Target, a phage protein: MSISFEKLRITLKSVGVPVTRDKAEKGTDYPYIVYSNVSQGKKMASSKVHRRMPYYQISFYTTGTEKDLIALENALEEAGIPYTDFVGIQGDENDDTVTNFYTYVRCIEDGK

Starting design, a 73-residue minibinder: DQDEALFGVMQALMRELSRNGIPSRADAREFLSLAGQFNAVMRDDDATPAEYQRVMADLRRFHRKVEAELAAQ

Folding the sequences together gives this model.
């Protein structure tokens, strides 16, 4: 079993902005990070236990530009956490100034 | 490995979108819909090979559509 969840969470918190799971609290100031587990990666539960490869989705919400991502990108790269590159999408249907920079990460640490 | 294959297809698409942008709001909505389908299959411990193949095909089709739209600009 990978410990990538803990490494990922520590890495996200090192960026220095609010980090929450699944949904940010109302009133959270921009920028902030939301993460969610996407996959447990369990392949052969009935006959053999295979190593899990958890996937997470990461959203960085900001009213700024992609330059705000630099700290997050550096943190992921320094931690050796591969990600799918960030795609900017509308972050709030009611506020065009908010961008959600969206990525998927695959945890690579074979943790204990 | 079906998770690894599907993740690779999504990774290629997201690299394209990150590098070149999303051509339209309609494409952004379609991407989000496909991302939801990706999440659902990846979360489902009982997802079948056919379900994986369908999502991969849809992601590849969307990727080709976006490439064609960008080339026409």

The site spanned several target strands and neighboring loops. The binder's first two helices covered a largely hydrophobic surface formed by target Tyr55, Val87, Ile89, Tyr102 and Tyr104, and made salt bridges to target Asp85 and Asp96. All structures and binding effects described here were computed, not measured.

## Positions 18 and 35

Binder Ser18, which hydrogen-bonded to the backbone of target Phe86, changed to Thr, and Ala35, which grazed target Tyr102 and Tyr104, changed to Leu. The pair was predicted to be severely damaging relative to the starting baseline. No reliable pose emerged; either larger side chain may have crowded the interface.

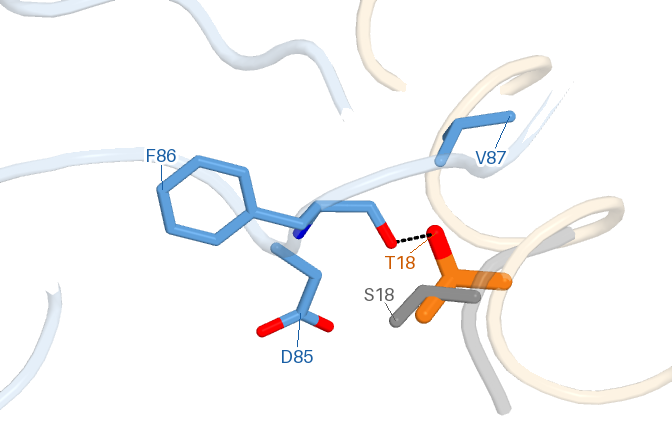
Ser18 to Thr beside target Asp85, Phe86 and Val87, with the old side chain gray, the new one orange and target residues blue. Only one of the repeated predictions is pictured each time, with dashes for its possible hydrogen bonds; the description keeps to bonds found in a majority of the models.

## Positions 15 and 17

Arg15 to Pro and Leu17 to Arg replaced the binder's salt bridge to target Asp85 and a contact with target Val87. Binding was predicted to weaken sharply, and the mutant could not be placed with confidence. Proline can disrupt a helix and arginine suits hydrophobic surfaces poorly, so either could have been responsible.

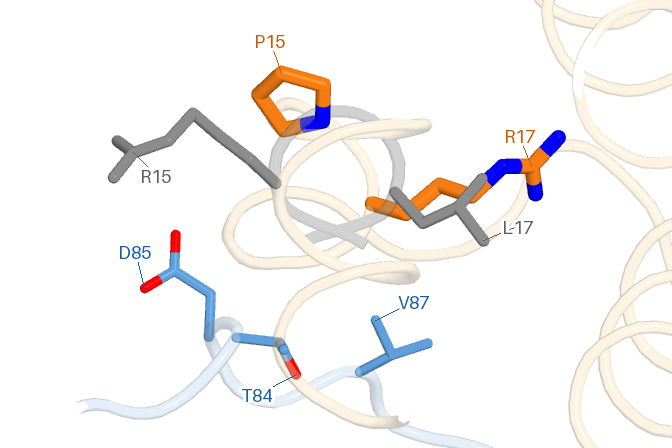
Arg15 to Pro and Leu17 to Arg, overlaid on the earlier pose near target Thr84, Asp85 and Val87.

## Positions 10 and 43

Binder Met10, resting on target Tyr104, changed to Val. Binder Arg43, which touched target Val38 and hydrogen-bonded to the backbone of target Asn37, changed to Ser. This mutant was predicted to strengthen binding and became the baseline. Val10 still reached target Tyr104, Ser43 met target Ser39, and binder Ser18 and Leu32 gained packing, though binder Asn39 lost its hydrogen bond to target Gln57. Neither change could be credited alone.

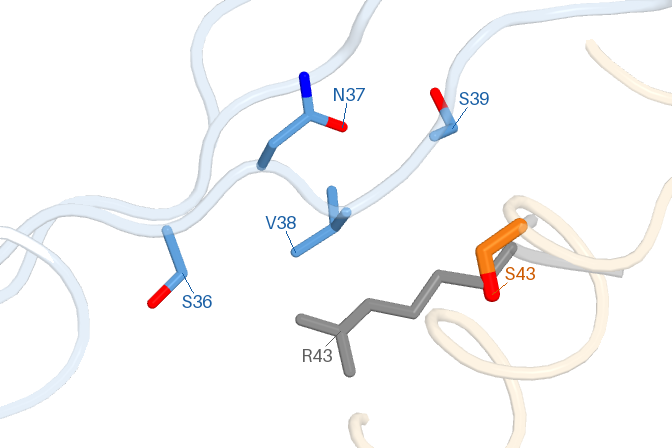
Arg43 to Ser beside target Asn37, Val38 and Ser39.

## Positions 39 and 52

Binder Asn39, which lay against target Val38 and Tyr104 and hydrogen-bonded to the latter, changed to Asp. Binder Tyr52, just reaching target Lys42, changed to Phe. The prediction was much weaker binding. Asp39 kept the hydrogen bond but lost the packing, while Phe52 met target Arg52. A partly buried charge may have been costly.

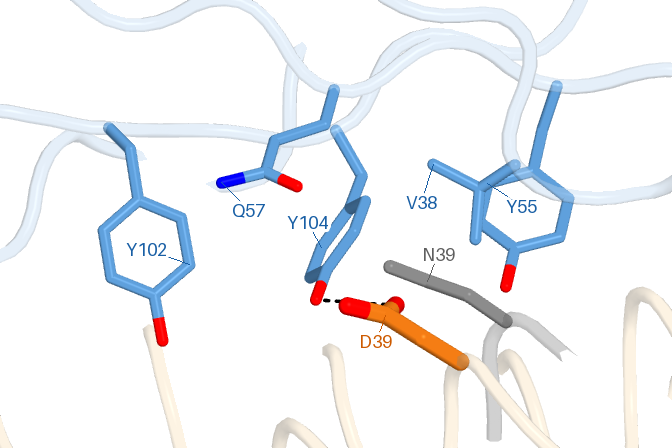
Asn39 to Asp near target Val38, Gln57 and Tyr104.

## Positions 14 and 31

Binder Met14, nestled among target Thr84, Val87, Tyr102, Thr103 and Tyr104, changed to Tyr, and Phe31, against target Tyr102, changed to Trp. Together they were predicted to be highly damaging. Without a dependable pose, crowding by the larger rings was only a plausible explanation.

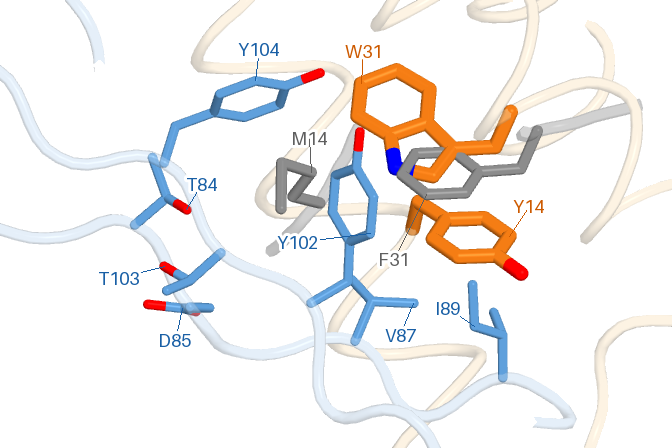
Met14 to Tyr and Phe31 to Trp, overlaid on the earlier pose near target Val87, Tyr102 and Tyr104.

## Positions 22 and 39

Ile22 to Val shortened a binder loop residue touching target Val87, while Asn39 to His altered the partner of target Val38 and Tyr104. This mutant was predicted to weaken binding greatly. His39 preserved those contacts, Val22 only skimmed the target, and binder Arg15 lost packing against target Asp85. These small differences did not explain so large an effect.

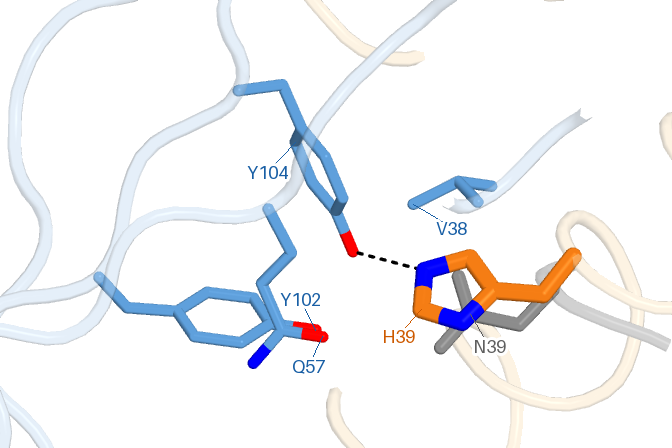
Asn39 to His near target Val38, Gln57 and Tyr104.

## Positions 28 and 46

Binder Ala28, which brushed target Ile89, changed to Gly, and Asp46, a loop residue without lasting target contact, changed to Ser. Predicted to be advantageous, both joined the baseline. Neither made new contacts, but binder Met42 gained packing on target Val38, and binder Ser43 formed a backbone-to-backbone hydrogen bond with it. The end of the second helix may have settled closer.

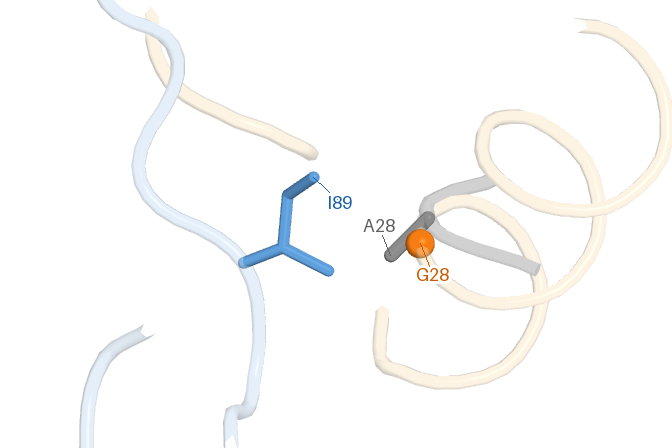
Ala28 to Gly beside target Ile89.

## Positions 25 and 41

Arg25 to Leu removed the binder's hydrogen-bond donor to target Gln90, and Val41 to Ile altered a position with no persistent target contact. A large loss of binding was predicted, with no trustworthy pose. Losing the polar contact was a possible cause, as was disturbed packing within the binder.

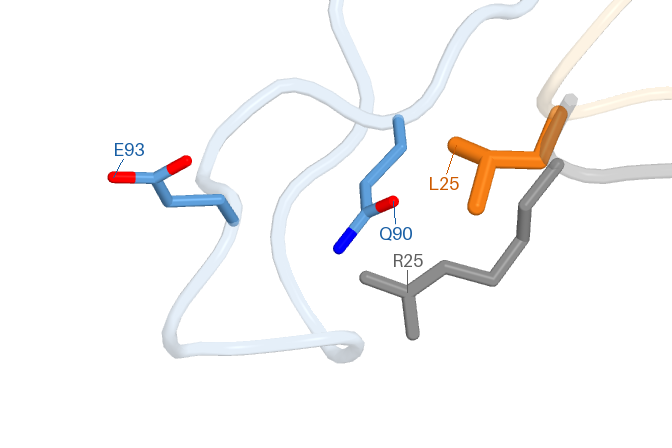
Arg25 to Leu, overlaid on the earlier pose near target Gln90 and Glu93.

## Positions 14 and 42

Binder Met14, in the cluster around target Val87 and Tyr104, changed to His, and Met42, against target Val38 and Tyr55, changed to Thr. The combination was predicted to be very damaging. Its pose was uncertain, but more polar side chains probably suited these hydrophobic patches less well.

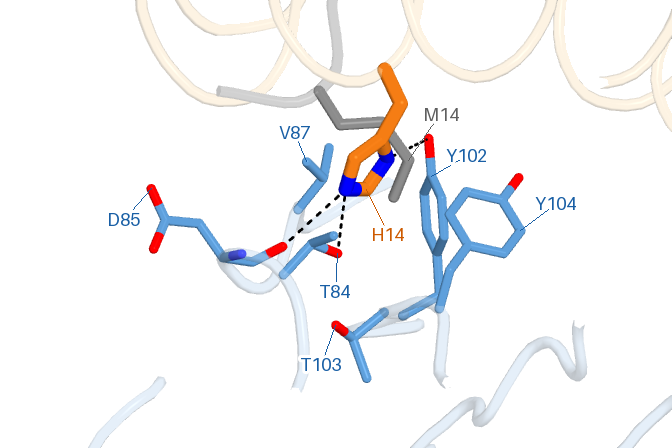
Met14 to His among target Thr84, Val87, Tyr102 and Tyr104.

## Positions 7 and 42

Binder Phe7, which contacted target Tyr55, Thr84, Tyr104 and Arg106, changed to Trp, as did binder Met42, against target Val38 and Tyr55. Predicted binding weakened markedly. Both tryptophans touched more of the target, but binder Met14, Arg25 and Phe31 lost interactions with target Thr103, Gln90 and Ile89, respectively. Added bulk at one end may have loosened the rest.

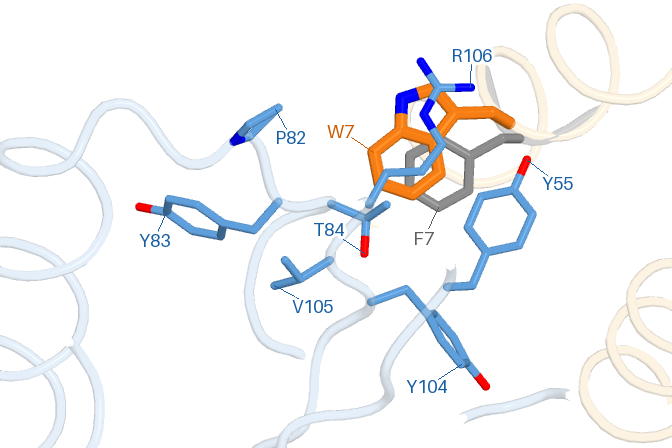
Phe7 to Trp near target Tyr55, Tyr104 and Arg106, with the old binder overlaid on the new pose.

## Positions 7 and 44

Phe7 to Glu replaced the binder ring lying against target Tyr55, Thr84, Tyr104 and Arg106, and Asp44 to Val altered a loop residue lacking stable target contact. The mutant was predicted to be severely damaging. Glu7 still touched target Tyr55 and formed a salt bridge with target Arg106, but the binder shifted, and its residues 7 and 39 lost packing on target Tyr104. The charge pair apparently could not replace aromatic packing.

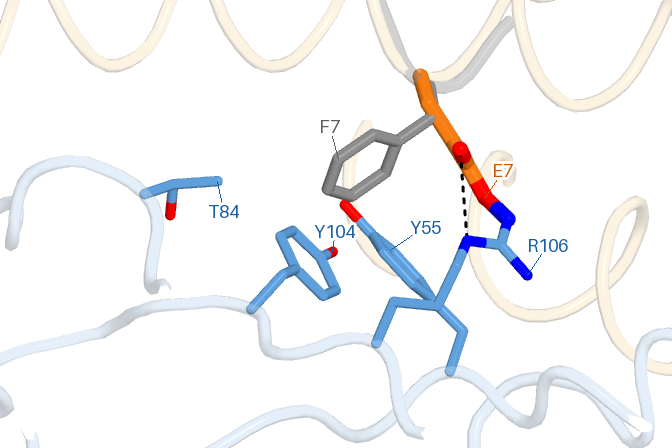
Phe7 to Glu among target Tyr55, Thr84, Tyr104 and Arg106.

## Positions 10 and 22

Binder Val10, on target Tyr104, changed back to Met, and Ile22, on target Val87, changed to Val. Binding was predicted to strengthen, making this the baseline. Met10 kept the same partner and Val22 only grazed target Val87, Gly88 and Ile89, leaving the gain unexplained. The result did suggest that His39 was the greater liability in the earlier Val22 mutant.

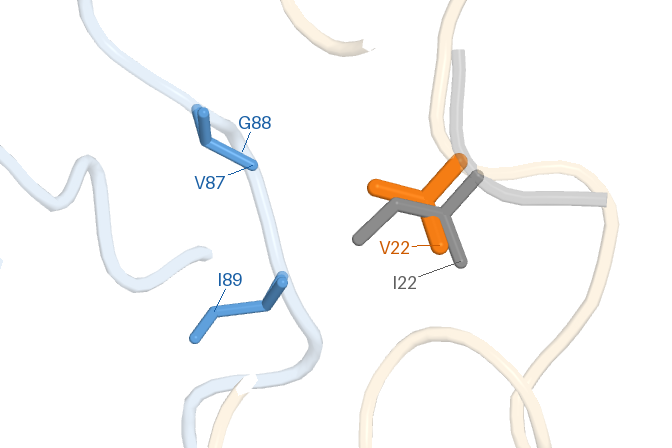
Ile22 to Val beside target Val87, Gly88 and Ile89.

## Positions 10 and 14

Met10 to Phe and Met14 to Leu replaced two binder residues touching target Tyr104, the second also reaching target Thr84, Val87, Tyr102 and Thr103. They were predicted to weaken binding substantially. Phe10 held its contact, but Leu14 retained only target Thr84 and Val87, suggesting that branched leucine lacked methionine's reach.

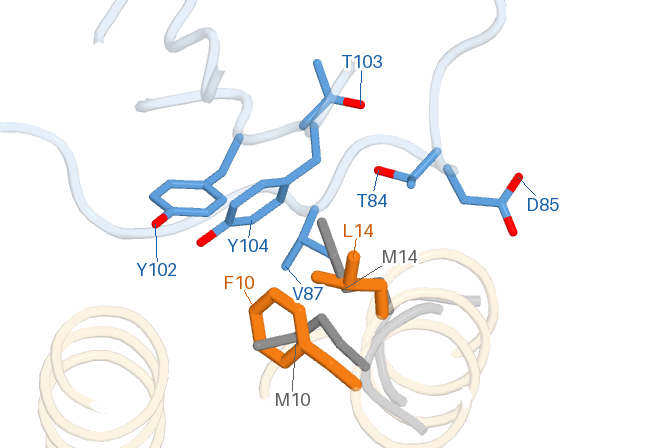
Met10 to Phe and Met14 to Leu near target Thr84, Val87, Tyr102 and Tyr104.

## Positions 1 and 18

Binder Asp1, with no regular target partner, changed to Ser. Binder Ser18, which touched target Asp85 and hydrogen-bonded to the backbone of target Phe86, changed to Gly. The changes were predicted to be tolerated, with binding about level, and the baseline stayed. Gly18 made little contact, and binder Arg15 traded its salt bridge with target Asp85 for packing. The serine's hydrogen bond thus seemed dispensable.

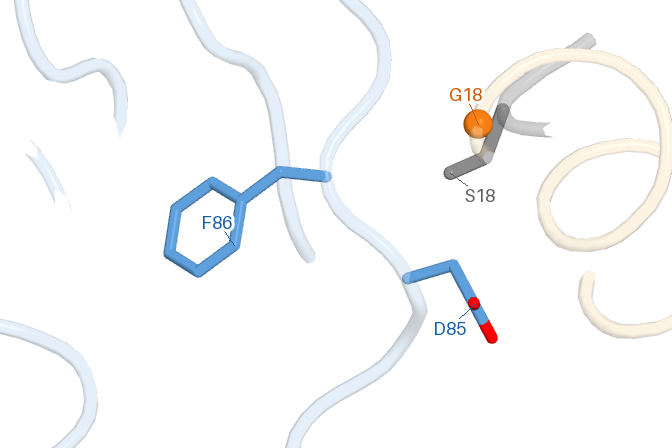
Ser18 to Gly beside target Asp85 and Phe86.

## Positions 7 and 15

Phe7 to Tyr added a hydroxyl to the binder ring beside target Tyr55 and Tyr104, and Arg15 to Tyr removed the salt bridge to target Asp85. This pair was predicted to be damaging. Tyr7 kept all the ring's contacts while Tyr15 scarcely reached target Asp85, pointing tentatively to position 15, although the new hydroxyl at 7 could also have carried a cost.

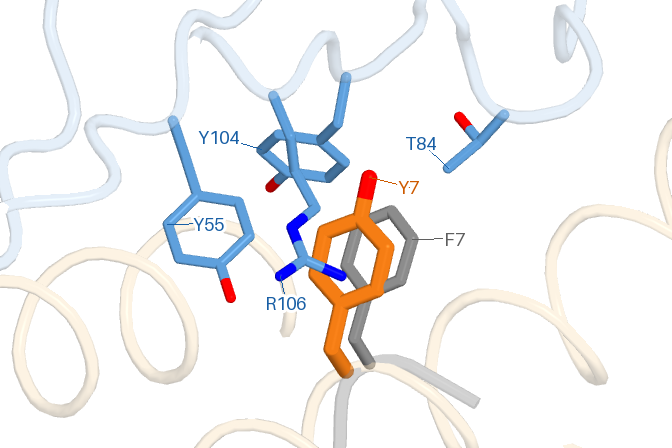
Phe7 to Tyr among target Tyr55, Thr84, Tyr104 and Arg106.

## Positions 4 and 31

Binder Glu4, salt-bridged to target Arg106, changed to Gln, and Phe31, by now against target Val87, Ile89 and Tyr102, changed to Leu. Far weaker binding was predicted. The salt bridge disappeared, Leu31 lost target Val87, and binder Met14 and Leu32 lost some packing, despite gains by binder Gln11 and Asn39. Both the missing charge and the missing ring may have mattered.

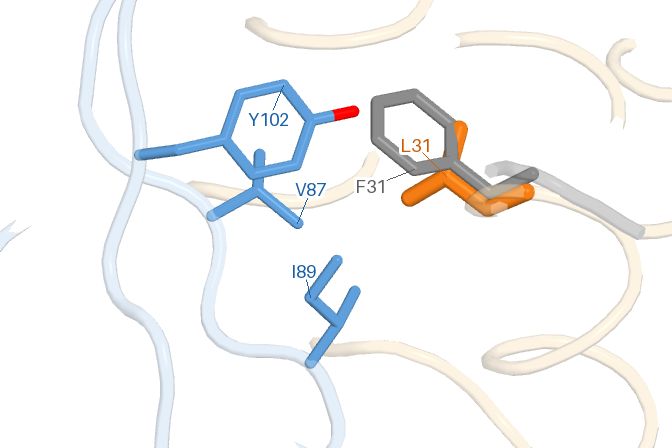
Phe31 to Leu near target Val87, Ile89 and Tyr102.

## Positions 14 and 39

Binder Met14, amid target Val87, Tyr102 and Tyr104, changed to Tyr, and Asn39, hydrogen-bonded to target Tyr104, changed to Phe. The mutant was predicted to be strongly damaging. Both rings found contacts, but the binder moved, losing that hydrogen bond, its Met10 packing and the salt bridges to target Arg106 and Asp85. The rings probably did not fit the baseline's pose.

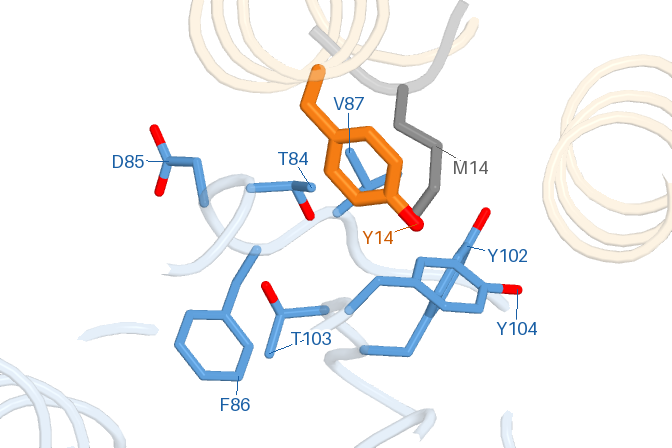
Met14 to Tyr near target Thr84, Phe86, Val87, Tyr102 and Tyr104.

## The resulting design and the target's preferences

The best design carried Ile22 to Val, Ala28 to Gly, Arg43 to Ser and Asp46 to Ser, with Met10 restored. It was predicted to bind far better than the start, through a confidently modelled interface in which binder Asp45 also hydrogen-bonded to the backbone of target Lys42 and Lys43.

Final sequence: DQDEALFGVMQALMRELSRNGVPSRADGREFLSLAGQFNAVMSDDSATPAEYQRVMADLRRFHRKVEAELAAQ

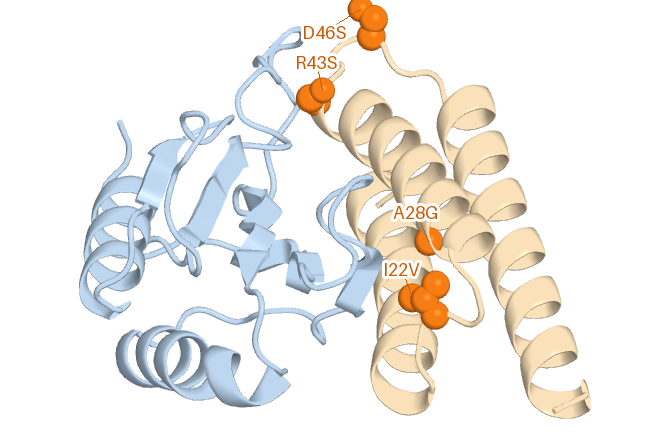
The final complex, with the target pale blue, the binder pale orange and side chains differing from the start as orange spheres.

The predictions favored a closely fitted hydrophobic center on the binder: Phe7 against target Tyr55 and Tyr104, flexible Met14 reaching from target Val87 to Tyr104, and Phe31 over target Val87, Ile89 and Tyr102. Binder Met10, Leu17 and Met42 added nonpolar packing, and small, neutral Asn39 hydrogen-bonded to target Tyr104. Around this center, the favored design paired binder Glu4, Arg15 and Arg25 with target Arg106, Asp85 and Asp96, respectively, and used small residues at 18, 28, 43 and 46.

Because changes came in pairs, these individual preferences remained inferences. The predictions disfavored bulkier rings at 7, 14, 31 and 39, new charges on the hydrophobic face and proline within the first helix, and added local contacts did not make up for losses elsewhere.